The target was a bacterial transcriptional regulator of the XRE family.

Target sequence: MSNIKYLLGKRIKEIRLRRKYTQEKLAEMSNIEIPSLSNIENGKNYPNSETLLKISNALDVRPFELFMFDYYLPKEIMIEEMINLMQENEDLAQKMYKYFLCIK

Starting binder sequence: MRLTEEQYRRHRAIYARHLGISEEELEREERELLEEMGPELYARAVERGEDAAFREAFFSVLAARRA

Co-folded model of the target and the binder:
């Protein structure tokens, strides 16, 4: 069952629970009906773009984060992102290098 | 992060190898999924300079579907 509705609903519920929000609270914050949120989380409905944006704003995440299901990025992509972040932030680079020395 | 056209093509090749499919098949699935997820979401990501991150999320969906 690789249905995007189901995966998205599961991801939204996961983030909501991490924020310690009830469905009632998230629905209120998103300005949507509680049954609508419930149907989205259970994979019964796919939210339109407007609703998805409202939910992402209420959860304080970017919309793309709702589609970051658990998986490992390809190594090449992961390394590229790490290099870019460290080049932009020397303090981060120093911390990551120190951590690397501890676990290598 | 904004992707240049060259970076986009390189990332596509990397993801295609990772998923074990041709780049042509990946492009087709990409178009279909973008329509399903809502093209407005991608437009917002580009506006914010987050199109690279959006594309990573996009490939996360494709990987999960194939698991």
């Amino acid at each position: 069952m690789s249905n995007i509705k189901y995966l998205l609903g599961k991801r939204i519920k996961e983030i909501r629970l991490r924020r310690k929000y009830t469905q009632e609270k998230l629905a209120e914050m998103s300005n949507i009906e509680i049954p609508s949120l419930s149907n989205i989380e259970n994979g019964k409905n796919y939210p339109n773009s407007e609703t998805l944006l409202k939910i992402s704003n209420a959860l304080d995440v970017r919309p793309f984060e709702l589609f970051m299901f658990d998986y490992y990025l390809p190594k090449e992509i992961m390394i590229e992102e790490m290099i870019n972040l460290m080049q932009e932030n020397e303090d981060l680079a120093q911390k990551m290098y120190k951590y690397f020395l501890c676990i290598k | 992060m904004r992707l240049t056209e060259e970076q986009y093509r390189r990332h596509r090749a990397i993801y295609a190898r990772h998923l074990g499919i041709s780049e042509e098949e990946l492009e087709r699935e990409e178009r279909e999924l973008l329509e399903e997820m809502g093209p407005e979401l991608y437009a917002r990501a580009v506006e914010r300079g987050e199109d690279a991150a959006f594309r990573e999320a996009f490939f996360s969906v494709l990987a999960a579907r194939r698991a």

All structures and outcomes described here were computed, and none was measured in an experiment.

## Round 1: I14F

The binder mutation I14F ranked worse than the starting sequence, which remained the parent. In the binder's first helix, I14 had rested against target P74, E76 and I77. The phenylalanine variant could not be placed reliably, so its contacts were unknown. An aromatic ring may have been too bulky for a site that suited a compact, branched side chain.

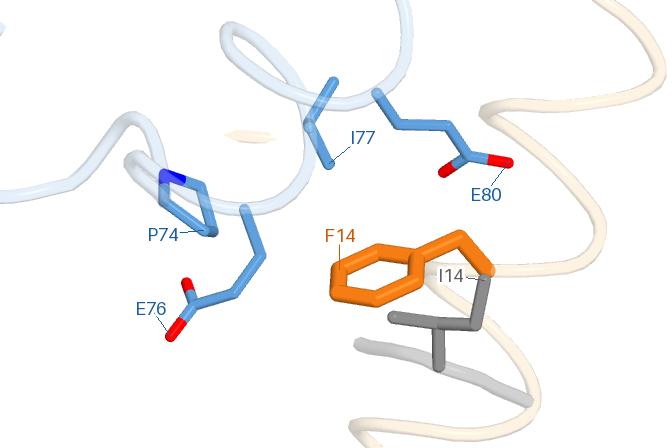
I14F is shown beside target P74, E76, I77 and E80, with the old side chain in gray, the new one in orange and target residues in blue. Only one of the repeated predictions is pictured each time, with dashes for its possible hydrogen bonds; some don't hold up in repeat predictions, and the text doesn't count them.

## Round 2: V61S

With V61S, the binder was predicted to bind more weakly. V61, in the third helix, had nestled against the hydrophobic target residues I4, F67 and F69. No dependable model of the new complex emerged, but a small, polar serine would probably have covered this patch poorly.

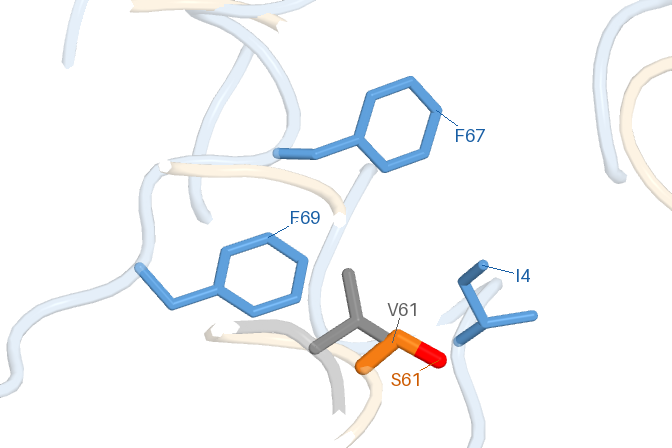
V61S, laid onto the earlier design's pose, is shown with target I4, F67 and F69.

## Round 3: E40K and S60G

Together, E40K and S60G ranked worse. Binder loop residue E40 had only grazed target S49, whereas S60, in the third helix, had hydrogen-bonded to the backbone of target F67 and F69 and touched Y71. Glycine lacks the hydroxyl for such bonds and tends to destabilize helices. That was a plausible cost, but the variant's position on the target was uncertain, and neither mutation was tested alone.

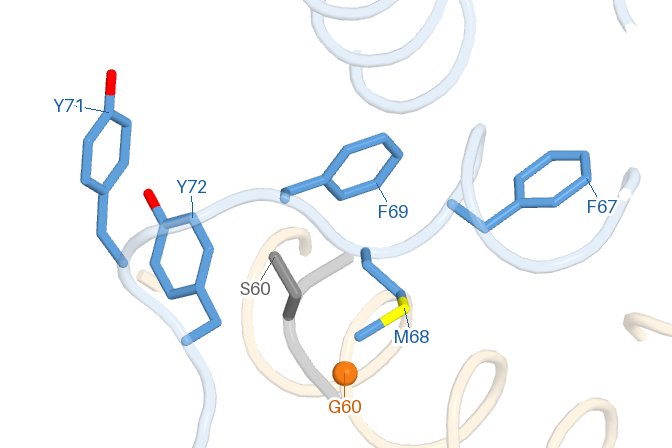
S60G is shown with target F67, M68, F69, Y71 and Y72.

## Round 4: I14K

Weaker binding was predicted for I14K. Lysine might have paired with target E76, but no convincing bound arrangement was found. Both this long, charged residue and the earlier aromatic one fell short, suggesting that isoleucine's shape and nonpolar surface suited target P74 and I77.

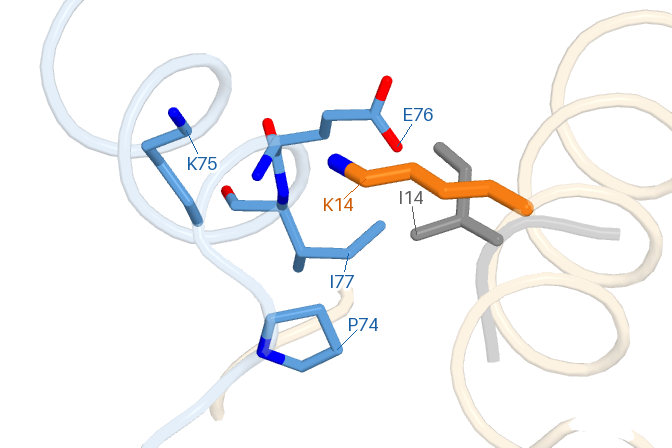
I14K, superimposed on the earlier design's pose, is shown with target P74, K75, E76 and I77.

## Round 5: L41S

L41S ranked below the parent sequence. From a binder loop, L41 had reached target L52 and L53. The serine variant had no well-defined placement, and the likely cost was the loss of hydrophobic packing between leucines.

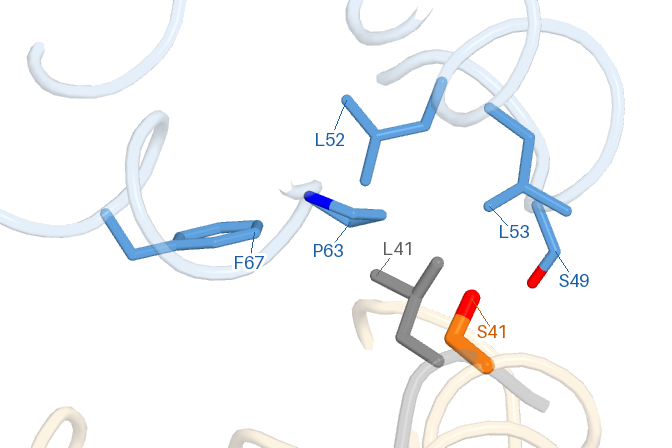
L41S, overlaid on the earlier design's pose, is shown with target S49, L52, L53, P63 and F67.

## Round 6: R44I

R44I left the ranking essentially unchanged and was not kept. Arginine and isoleucine both leaned on target L53 from this binder loop position. The contact apparently neither required a positive charge nor profited from a more hydrophobic side chain.

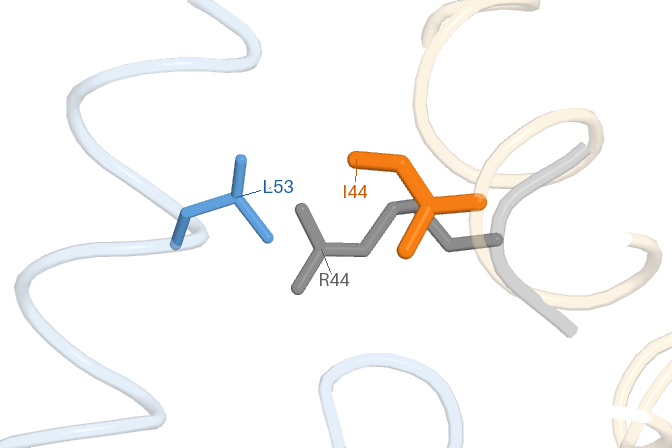
R44I is shown next to target L53.

## Round 7: R48F

The R48F variant was predicted to bind more weakly. Binder loop residue R48 had lain against target R62, bringing positive charges together. Phenylalanine removed that apparent repulsion, yet the complex could no longer be modelled with confidence. The known contacts did not explain the result.

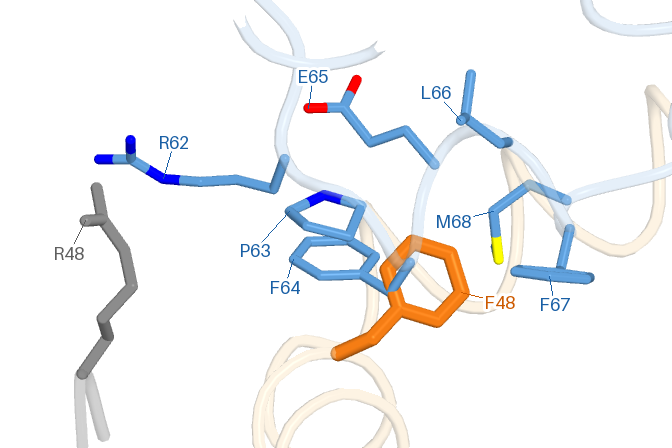
R48F, laid onto the earlier design's pose, is shown with target R62 through M68.

## Round 8: A64L

A64L also ranked worse. Near the end of the binder's third helix, A64 had touched target F69. Leucine offered more hydrophobic surface but yielded no trustworthy structure of the complex, perhaps because there was little room for a larger residue.

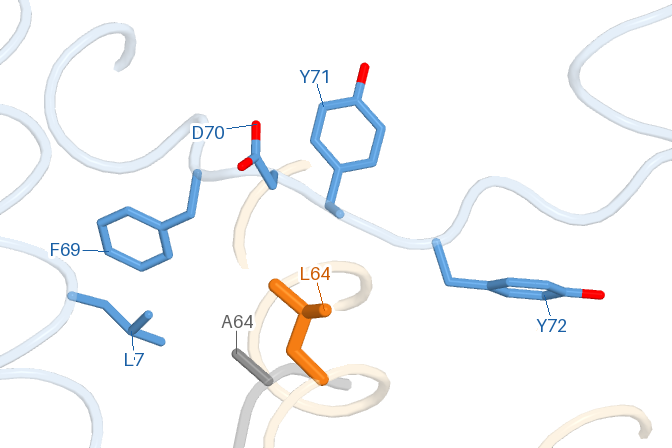
A64L is shown with target L7, F69, D70, Y71 and Y72.

## Round 9: E40L

For E40L, the prediction was weaker binding. The binder's glutamate had barely reached target S49, and the leucine variant's placement was unresolved. So faint a contact hardly accounted for the loss, although a hydrophobic residue may have been ill suited to this loop position.

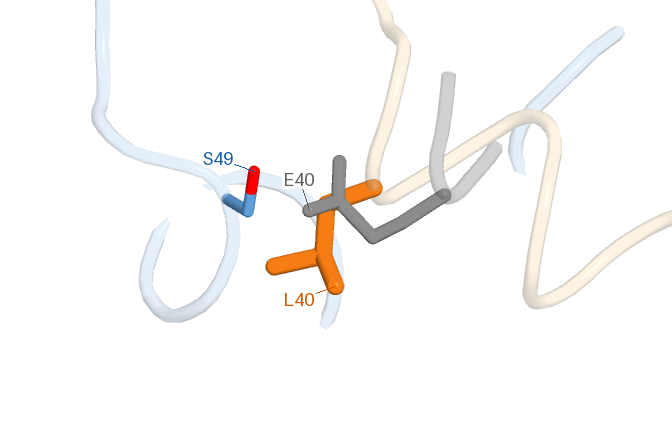
E40L is shown near target S49.

## Round 10: R17K and F59W

The combination of R17K and F59W ranked worse. R17, in the binder's first helix, had formed a salt bridge with target E76, while F59, in the third, had made no persistent target contact. Lysine keeps the charge but has less reach and fewer hydrogen-bond donors than arginine, and tryptophan adds bulk. Either could have mattered, and no reliable complex was available to distinguish them.

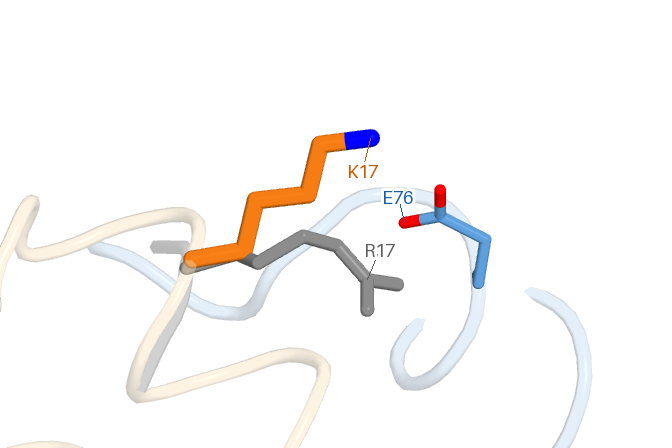
R17K is shown beside target E76.

## Round 11: F54W

F54W was predicted to bind more tightly and became the parent sequence. In the binder's third helix, F54 had contacted only target F64. Tryptophan kept that contact and also reached target P63 and F67. Its broader ring system probably covered more of this hydrophobic surface.

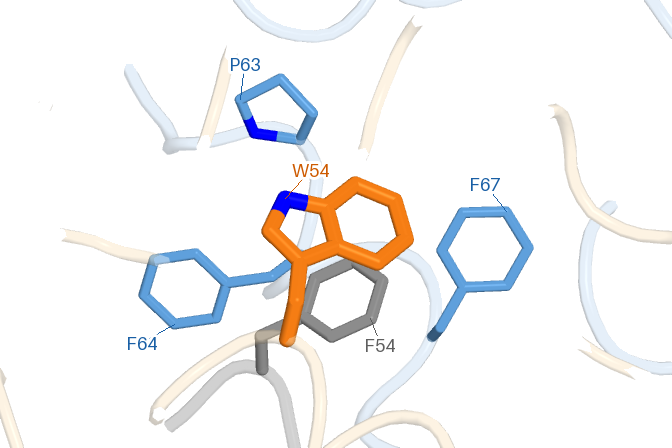
F54W is shown with target P63, F64 and F67.

## Round 12: A53E and E56Q

Adding A53E and E56Q gave a far better ranking, and both third-helix mutations were carried forward. Binder E53 lay against target F64, as alanine had. Binder E56 had sat close to the similarly charged target E81, whereas neutral Q56 hydrogen-bonded to E81 and packed against target M68 and L73. Elsewhere, binder M37 lost touch with target I4.

Exchanging repulsion for a hydrogen bond offered a plausible explanation, although the contributions of the two mutations were not separated.

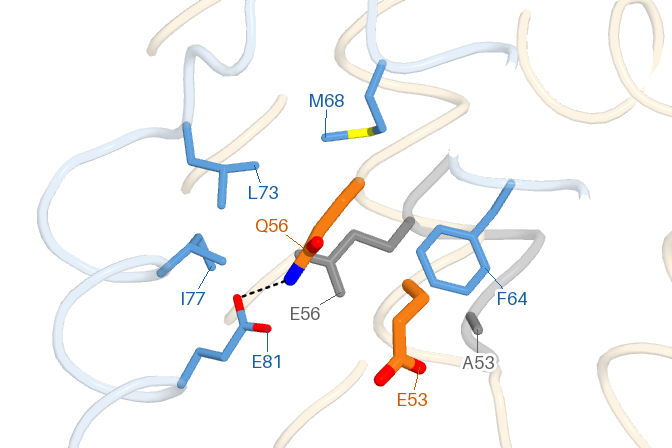
A53E and E56Q are shown with target F64, M68, L73, I77 and E81.

## Round 13: M37Y

Much weaker binding was predicted for M37Y, and it was discarded. M37, in the binder's second helix, had packed against target F67. Tyrosine did so too and added packing with target Y46, so the contacts alone did not explain the drop. The large, rigid ring or its hydroxyl may have been difficult to accommodate.

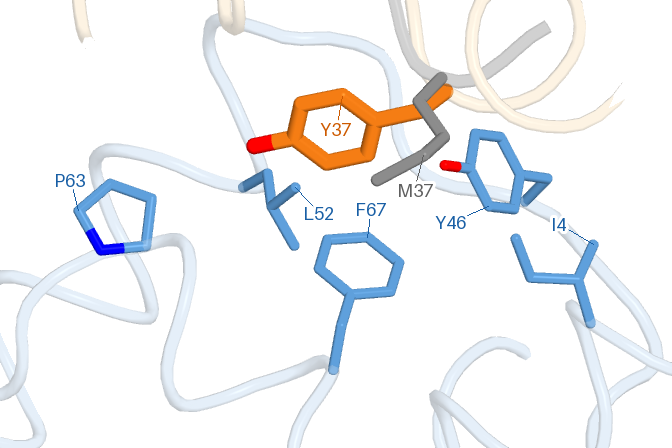
M37Y is shown with target I4, Y46, L52, P63 and F67.

## Round 14: M37L

M37L ranked about level with the parent sequence, which was retained. Like tyrosine, leucine kept the contact with target F67 and added packing against Y46, but without the penalty. The position therefore seemed to prefer a medium-sized aliphatic residue, and the extra contact brought no evident benefit.

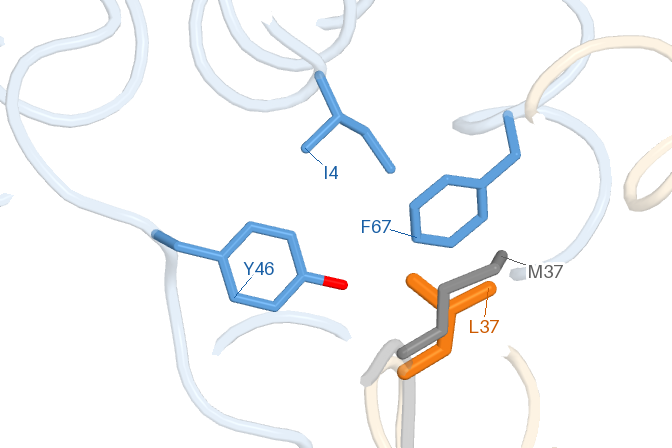
M37L is shown with target I4, Y46 and F67.

## Round 15: R44G

With R44G, the binder was predicted to bind more tightly, and this variant became the parent sequence. Glycine gave up arginine's contact with target L53. Meanwhile, binder E40 settled against target S49 and binder L41 reached target F67, which binder W54 no longer touched.

Since isoleucine had made no difference here, the benefit may have come from glycine's small size or backbone freedom, which could have let neighboring loop residues fit better.

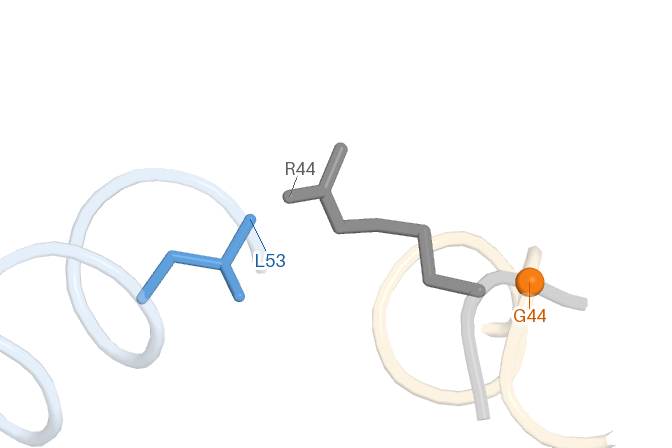
R44G is shown near target L53.

## Round 16: E53M

E53M made no appreciable difference to the ranking and was not adopted. Methionine kept the glutamate's contact with target F64 and also touched target M68. In addition, binder Q7 hydrogen-bonded to target E80, and binder S60 met target M68. These contacts brought no net gain, and a negative charge at binder position 53 appeared dispensable.

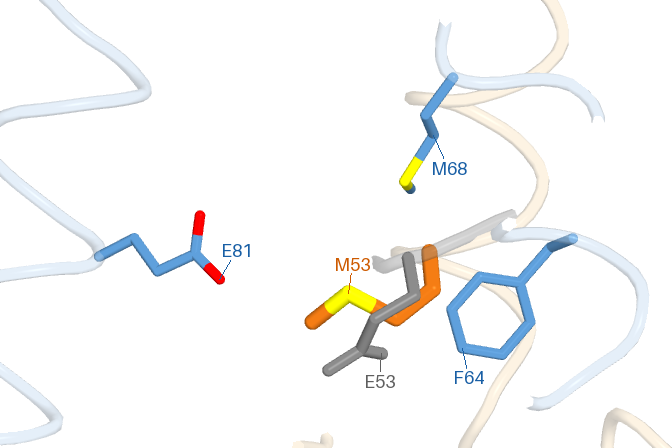
E53M is shown with target F64, M68 and E81.

## Round 17: E40H

E40H ranked worse than the parent sequence. Binder E40 had by then been both touching and hydrogen-bonding to target S49. Histidine kept the touch but lost the bond, and binder L41 lost its contact with target F67. Glutamate may have helped position the loop, which would also fit the poorer results with leucine and, less conclusively, lysine.

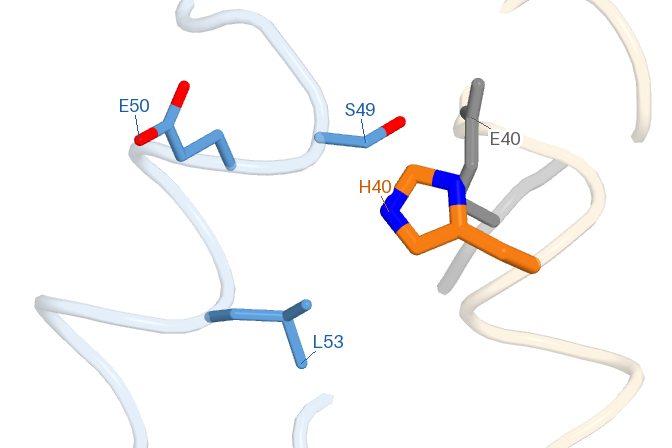
E40H is shown with target S49, E50 and L53.

## The best design and the target's preferences

The best design carried R44G, A53E, F54W and E56Q, ranked far better than the starting sequence, and had a confidently predicted interface.

Final binder sequence: MRLTEEQYRRHRAIYARHLGISEEELEREERELLEEMGPELYAGAVERGEDAEWRQAFFSVLAARRA

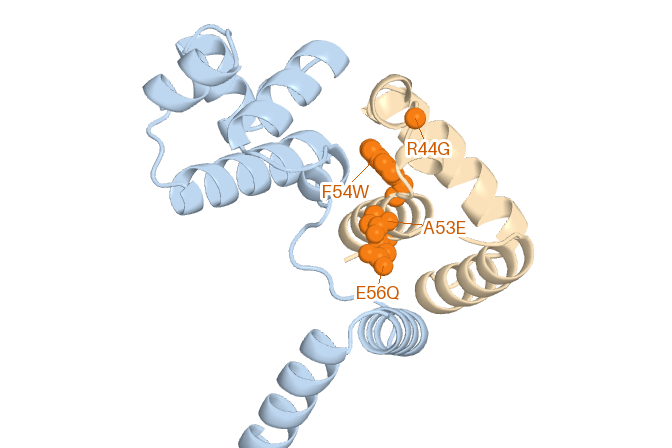
The final complex is shown with the target in pale blue, the binder in pale orange and the side chains that differ from the start as orange spheres.

The predictions favored hydrophobic side chains of well-matched size. These were binder I14 against target P74 and I77, binder L41 against target L52, L53, P63 and F67, binder W54 against target P63 and F64, and binder V61 against target F67 and F69. Methionine or leucine suited binder position 37, and alanine was preferred to leucine at 64.

Among polar contacts, the best model had binder E40 bonded to target S49, and binder R10 and H11 to target E80. Binder R17 paired with target E76, binder E50 with target R62, and binder Q56 with target E81, while binder S60 bonded to the backbone of target F67 and F69. Of these binder residues, only E40 was varied alone, so support for the others was less direct. Glycine was favored at binder position 44, and 53 accepted glutamate or methionine equally well.

The predictions argued against serine at binder positions 41 and 61, lysine at 14, leucine or histidine at 40, and probably a negative charge facing target E81. Although tryptophan helped at binder position 54, aromatic replacements were disfavored at 14, at 48 and especially at 37.